# Minibinder mutations against an allene oxide cyclase barrel-like domain

The target is an allene oxide cyclase barrel-like domain-containing protein.

Target sequence: MQIAGVDLYINHPRVALGSPDWIPDDLDLDGKPATSSDTHVILRAQAQTVLIKVRLFRDHGEGVATDSSFTTVLDQTLYLADRRFAVGDVLGESRFVKYIGGPQRWHARISVDDPDGYAHAIDVVLRPES

Starting binder: LIEKLKKYQTPKVKFEEKNGFIIITFFKISNEEAVELFNKLFKGYPQVEFPFNGKFTLEIPKEELEDFLKKQ

The predicted pose of the binder on its target:
Amino acid sequence: MQIAGVDLYINHPRVALGSPDWIPDDLDLDGKPATSSDTHVILRAQAQTVLIKVRLFRDHGEGVATDSSFTTVLDQTLYLADRRFAVGDVLGESRFVKYIGGPQRWHARISVDDPDGYAHAIDVVLRPES
Amino acid sequence: LIEKLKKYQTPKVKFEEKNGFIIITFFKISNEEAVELFNKLFKGYPQVEFPFNGKFTLEIPKEELEDFLKKQ
Repeated sequence: MQIAGVDLYINHPRVALGSPDWIPDDLDLDGKPATSSDTHVILRAQAQTVLIKVRLFRDHGEGVATDSSFTTVLDQTLYLADRRFAVGDVLGESRFVKYIGGPQRWHARISVDDPDGYAHAIDVVLRPES
Repeated sequence: LIEKLKKYQTPKVKFEEKNGFIIITFFKISNEEAVELFNKLFKGYPQVEFPFNGKFTLEIPKEELEDFLKKQ
């Protein structure tokens, strides 16, 4: 089920997703569409000229159908110590934060409309882990 | 809910309902103004931060927001 949506401008061509805490300073795309730590994902997204769209879904095991034209770029567990999920650029100048409840550990599947370029639309599927 | 929210529309904030979501669009609004308005309408709703780089849009599930407000 979709639990949030956000359309925003970003001032840097990298979006940060996950913990609202400080982003690890050694987190680098290294040419990939996305990369992650235990707490944060960064991914390549279109800055400045258009609103990018991020949709957040919660999956309790029933499966969540997202846009079938999107490509999954990352699939891993995130640790959210205060059970909040943040969306914004890596500069921290513009972000959205939502309390999602549940456990501290969440499996995140992240899909984008353009894995080879700068994403304009991003789907995040969060499934609780014990 | 949407009828109540539309009473608070200004040149800086627009409300609409679509596909089971309340859609809030902010235009050229400071973070402080957005937080103040949101807290006036949805005091205690667990939304902790907003974008502030001019325009942004939030989509909130209508039922989640209604259930929250009924428990005030």

All structures here are predicted, and every binding outcome is computed from them rather than measured.

## The binder's second and fourth strands

Predicted affinity after E59→A stands level with that of the running best, the starting binder. In the fourth strand, E59 pairs its backbone with target G5 and forms a salt bridge with target K53, but lies near the like-charged D7. Alanine removes both charge interactions, which may offset each other, although its placement is uncertain.

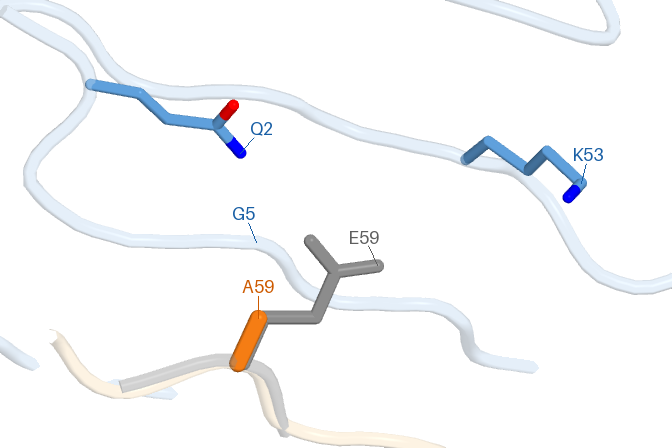
E59→A beside target Q2, G5 and K53, with the old side chain gray, the new one orange and target residues blue. Each close-up shows one of several predicted models, with close polar atoms joined by dashes; the text counts only contacts that most of the models share.

With F21→S, the modelled affinity stays about where it was. The second-strand phenylalanine rests against target Q2, whereas serine makes no consistent contact, so this packing seems dispensable.

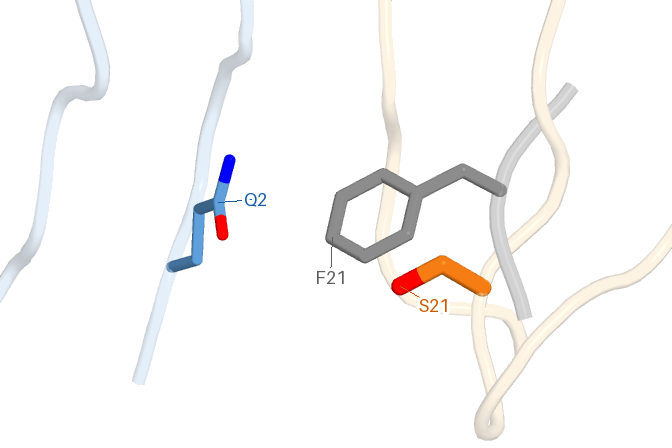
F21→S beside target Q2.

With F56→L in place, the binder roughly matches the running best in predicted binding. The fourth-strand phenylalanine only grazes target D7. Leucine packs against target L8, to no evident benefit.

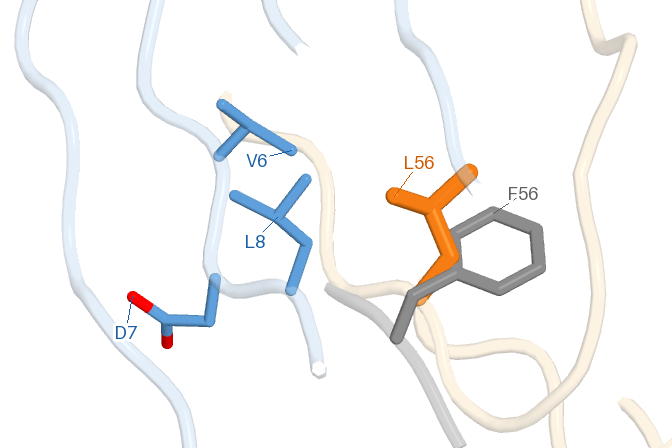
F56→L with target V6, D7 and L8.

For L58→K, predicted binding goes down. L58, also in the fourth strand, lies against target F96, and the lysine variant cannot be placed reliably. A charge probably suits this aromatic surface poorly.

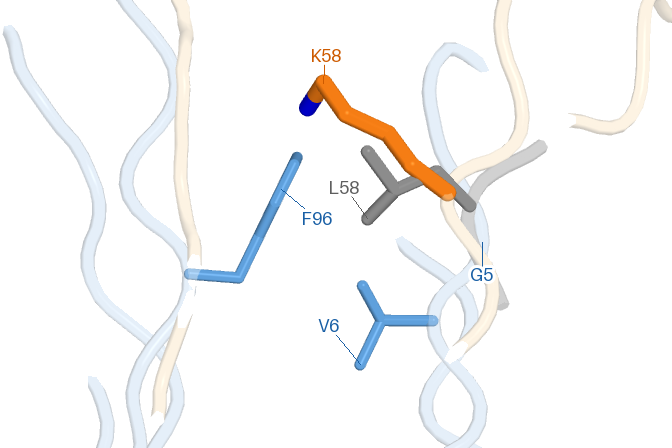
L58→K, overlaid on the earlier pose, with target G5, V6 and F96.

## The third strand and its neighbours

Computed affinity after E49→R stands below that of the running best. Third-strand E49 packs against target R95 and V97 and forms a salt bridge with R95. Arginine would bring two positive charges together, and the variant's binding mode is unresolved.

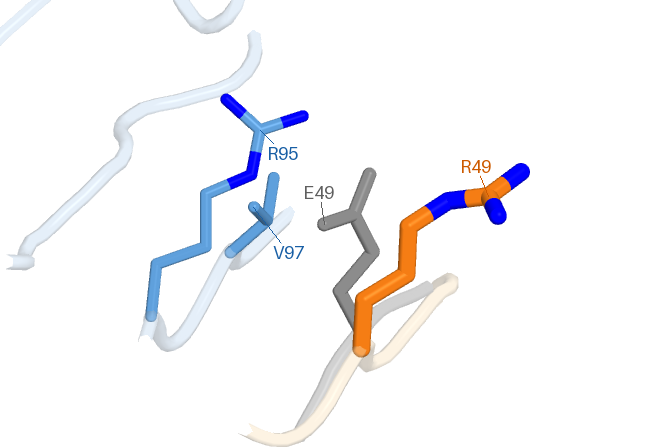
E49→R, overlaid on the earlier pose, with target R95 and V97.

With E49→W, the predicted affinity falls. Tryptophan offers ample packing surface but no charge to complement target R95, and again no dependable arrangement emerges.

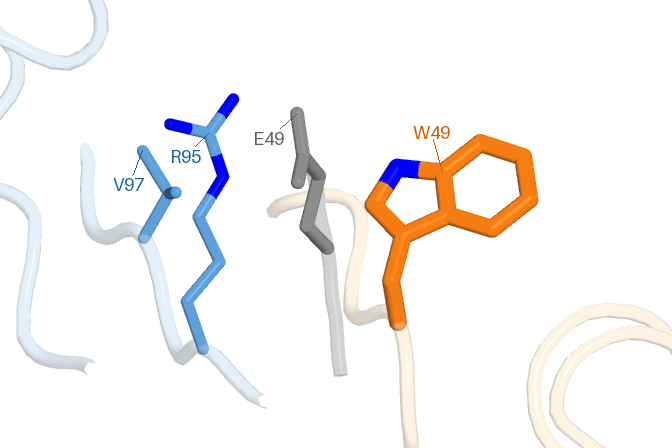
E49→W, superimposed on the earlier pose, with target R95 and V97.

Carrying F21→Y/E59→Q, the binder is predicted to perform about as well as the running best. Y21 packs against target M1 and hydrogen-bonds to the backbone of target Q2, while Q59 trades its contacts with target G5 and K53 for a hydrogen bond and packing with Q2. Binder E49 gains a backbone bond to target V97, and binder T57 loses one to target D7. These changes may cancel.

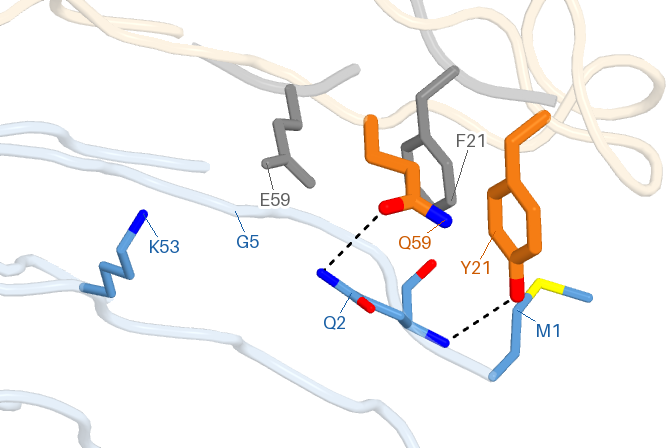
F21→Y/E59→Q with target M1, Q2, G5 and K53.

For E49→G, modelled binding goes down, and the complex is poorly defined. Glycine removes the side chain that meets target R95 and may loosen the strand. Since large, positive and minimal replacements all fare worse, the missing negative charge is a plausible common cause.

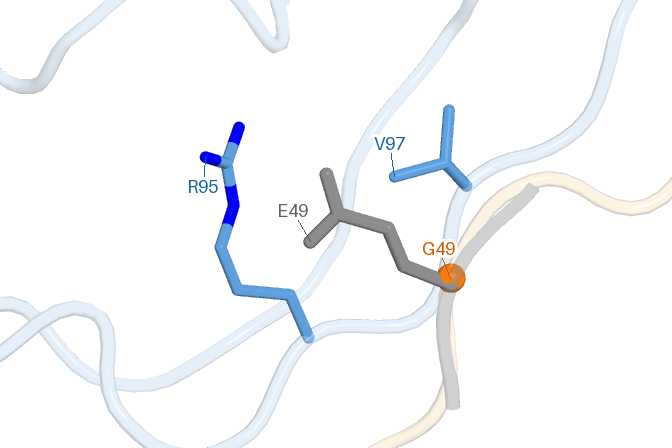
E49→G with target R95 and V97.

Predicted affinity after F21→N/E49→R is lower than that of the running best. The binder's former contacts with target Q2, R95 and V97 cannot be traced with confidence. E49→R is unfavorable alone and could account for the result.

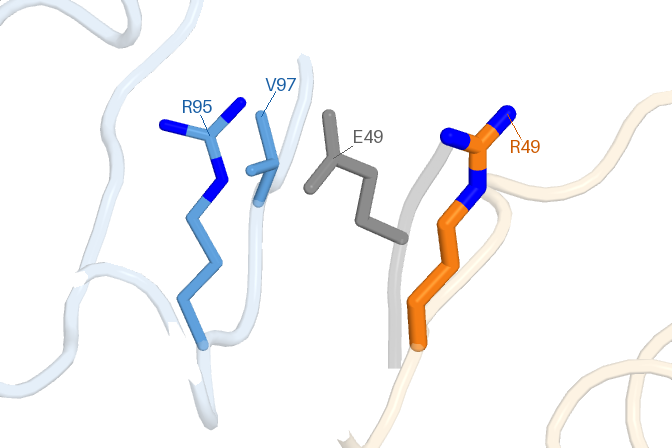
E49→R from the double mutant, overlaid on the earlier pose, with target R95 and V97.

With P51→Q, the predicted affinity rises sharply, and this candidate becomes the running best. Third-strand P51 packs against target L8 but has no backbone NH to donate. Glutamine has one, and forms a backbone hydrogen bond with target R95.

Further backbone bonds join binder E49 to target V97 and binder Q47 to target Y99, and E49 gains a salt bridge with target R84. Binder Y45 and P46 lose their contacts with target K98 and Y99, and E49 no longer packs against R95. Removing proline appears to let the strand pair along the target's edge.

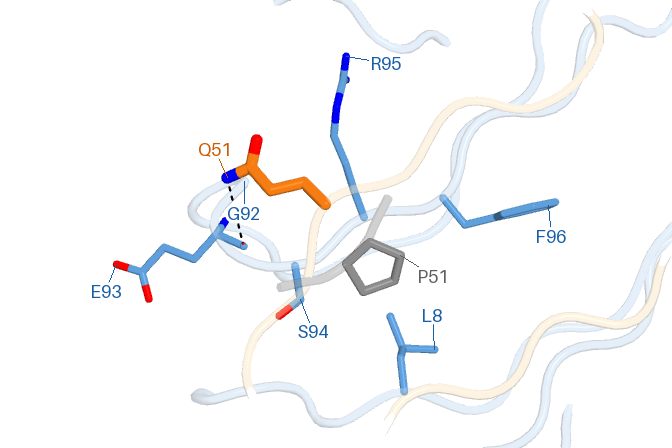
P51→Q with target L8, G92, E93, S94, R95 and F96.

## The fourth strand and flanking positions

With F56→A added, the binder outperforms the running best in the prediction, and the mutation is carried forward. In the Q51 background, F56 packs against target V6 and L8, whereas alanine only brushes target D7. Lost packing does not explain a gain, though a smaller residue may let the strands settle together.

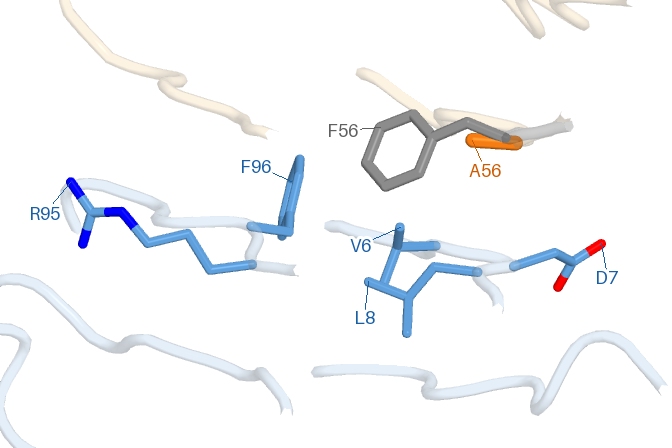
F56→A with target V6, D7, L8, R95 and F96.

For E59→L, computed binding drops steeply. Leucine keeps the backbone bond and packing with target G5, and binder F52 gains contact with target L8. However, the salt bridge to target K53 disappears, as does a hydrogen bond that E59 now makes to target Q2. Given the neutral alanine result earlier, these polar contacts may matter more in this background, or hydrophobic bulk may be the problem.

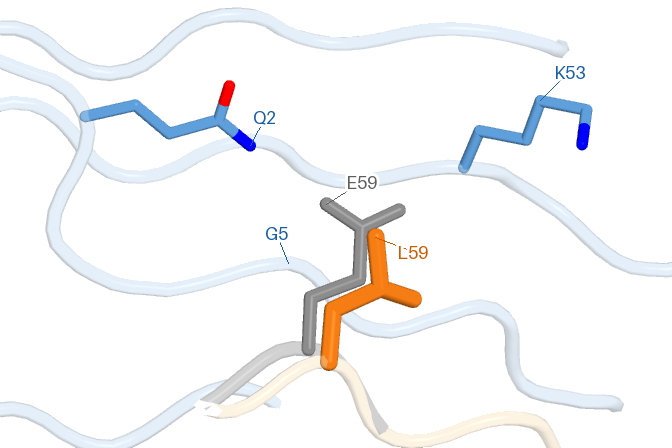
E59→L with target Q2, G5 and K53.

Modelled affinity after P61→W stands far below that of the running best. Proline packs against target I3 at the end of the fourth strand. The tryptophan variant has no reliable placement, perhaps because its large ring crowds this spot.

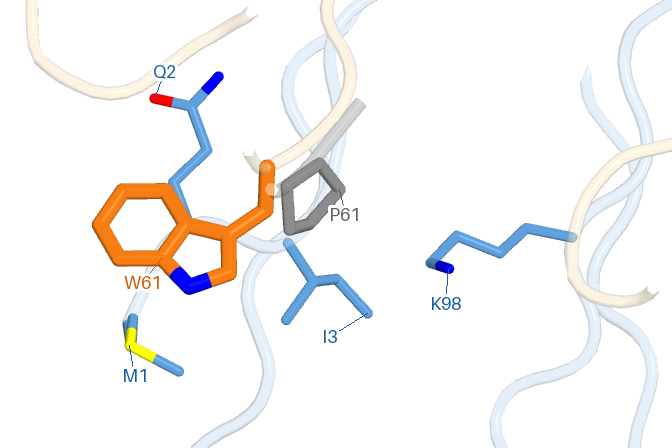
P61→W with target M1, Q2, I3 and K98.

With F52→M/E64→D, the predicted affinity falls. Loop residue 52 only skims target E93 and S94 in either form, and residue 64, in the third helix, keeps its salt bridge to target K98. The contacts neither explain the loss nor single out a mutation.

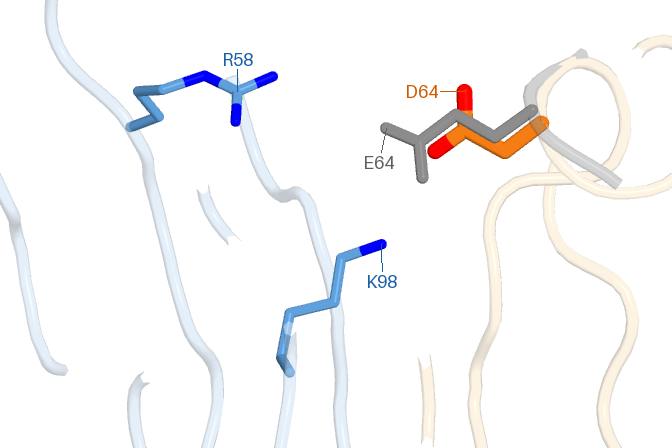
E64→D from the double mutant, with target R58 and K98.

With A56→K in place, the binder is predicted to underperform the running best by a wide margin. Alanine makes only slight contact with target D7. Lysine might seem a natural partner for that acid, but the complex becomes uncertain. Its charge may be misplaced where phenylalanine previously met the nonpolar target residues V6 and L8.

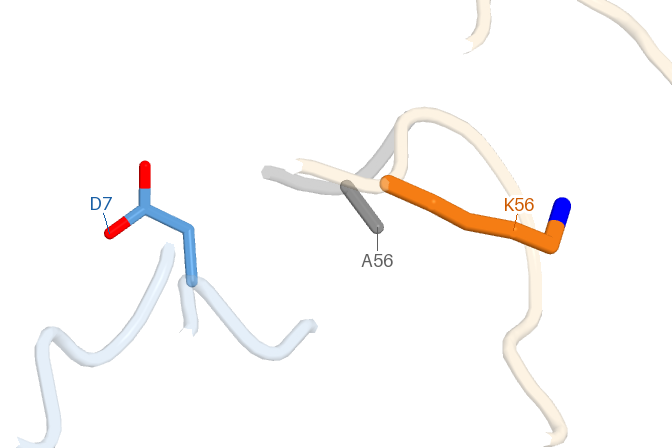
A56→K beside target D7.

For T57→I/P61→D, predicted binding goes up, and both mutations join the running best. Isoleucine retains threonine's backbone bond and packing with target D7 and adds hydrophobic contact with target L51. D61 has less contact with target I3 than proline did, while binder F21 now packs there, and binder E59 sits close to the like-charged D7. The added packing may help, but neither mutation is tested alone.

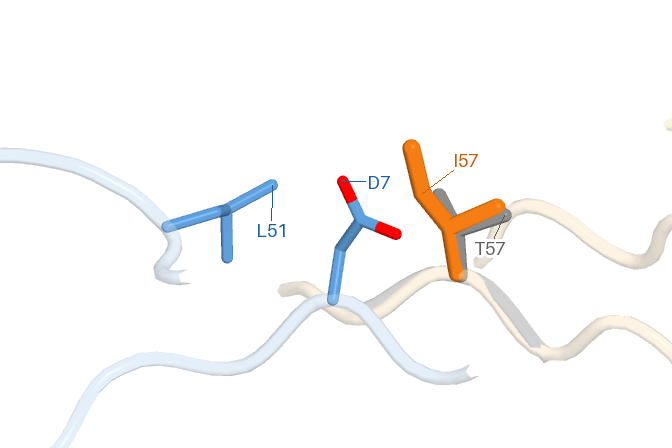
T57→I from the double mutant, with target D7 and L51.

## The loop at position 52 and the acidic strand residues

Computed affinity after F52→L is about level with that of the running best. Both side chains scarcely reach target E93 and S94. Binder N53 gains packing with target Y9 and a hydrogen bond to E93, and binder E49 regains its salt bridge to target R95, but binder I57 loses contact with target L51. The mutation is not retained.

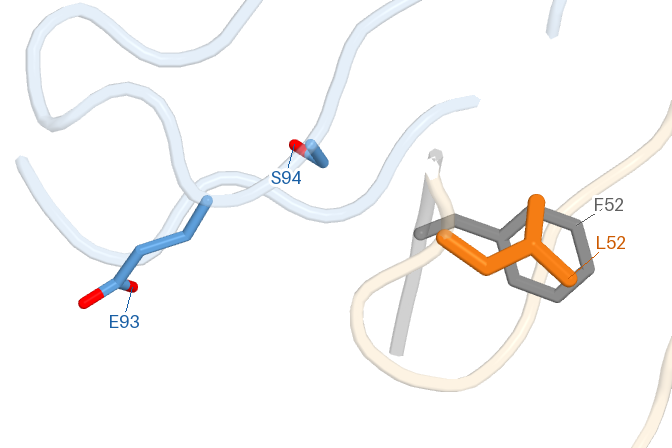
F52→L with target E93 and S94.

With E49→D, the modelled affinity is essentially unchanged, and glutamate stays. The shorter aspartate keeps the backbone bond to target V97 but loses the salt bridge to target R84. That bridge seems optional, although negative charge near the target's arginines may still help.

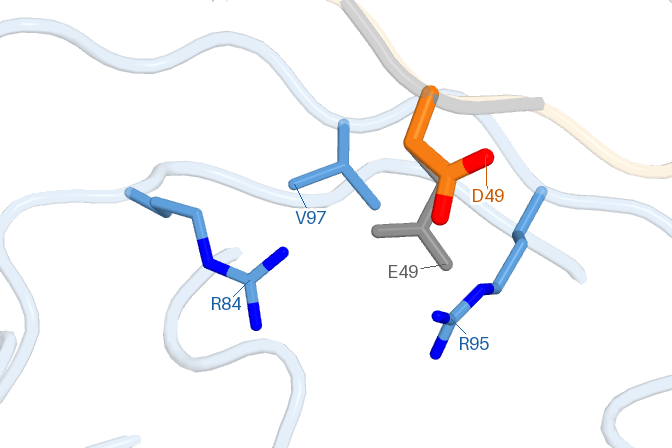
E49→D with target R84, R95 and V97.

With E49→D/E59→I in place, the binder falls far short of the running best in predicted binding, and its position on the target is unclear. Isoleucine cannot reproduce glutamate's side-chain bonds to target Q2 and K53. Because E49→D alone is tolerated, E59→I is the likelier cause, consistent with the leucine result.

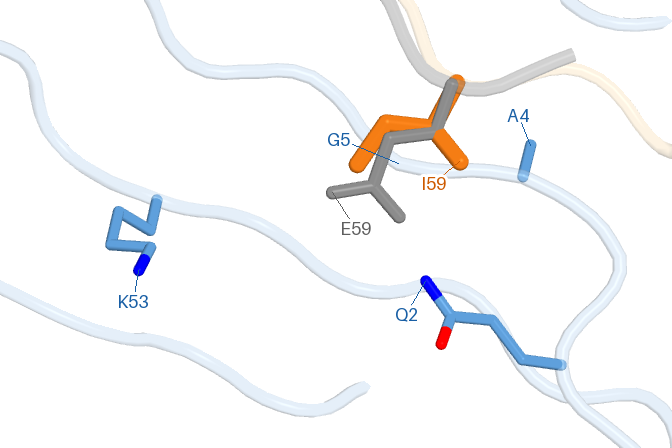
E59→I from the double mutant, with target Q2, A4, G5 and K53.

## What the predictions favor

The best design carries P51→Q/F56→A/T57→I/P61→D. Its interface is modelled with confidence, and its predicted binding far exceeds that of the starting binder.

Final binder: LIEKLKKYQTPKVKFEEKNGFIIITFFKISNEEAVELFNKLFKGYPQVEFQFNGKAILEIDKEELEDFLKKQ

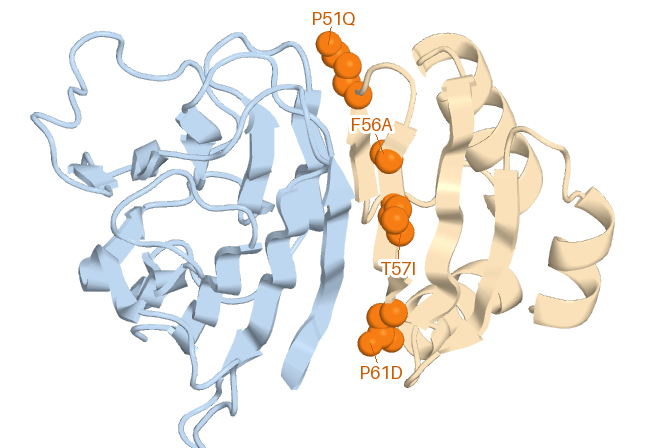
The whole final complex, with the target pale blue, the binder pale orange and side chains that differ from the start as orange spheres.

The predictions favor backbone pairing along two target strands. Binder Q47, E49 and Q51 pair with target Y99, V97 and R95, while binder I57 and E59 pair with target D7 and G5. Position 51 does much better with glutamine, which frees the backbone NH and also hydrogen-bonds to the backbone of target G92 and E93, than with proline.

Between these pairings, binder V48, F50 and L58 cover target F96 with hydrophobic side chains. Alanine is preferred at binder position 56, and isoleucine at 57 reaches target L51, although its benefit is seen only together with D61. Acidic binder residues complement the surrounding positive charges, with E49 facing target R84, E59 facing K53 and E64 facing K98. Binder position 21 tolerates serine in the starting background, and position 52 accepts leucine.

The substitutions to avoid in the binder are lysine at 56 or 58, tryptophan at 61, and arginine, tryptophan or glycine at 49. Once the strand pairing is extended, branched hydrophobic residues at 59 also appear strongly disfavored.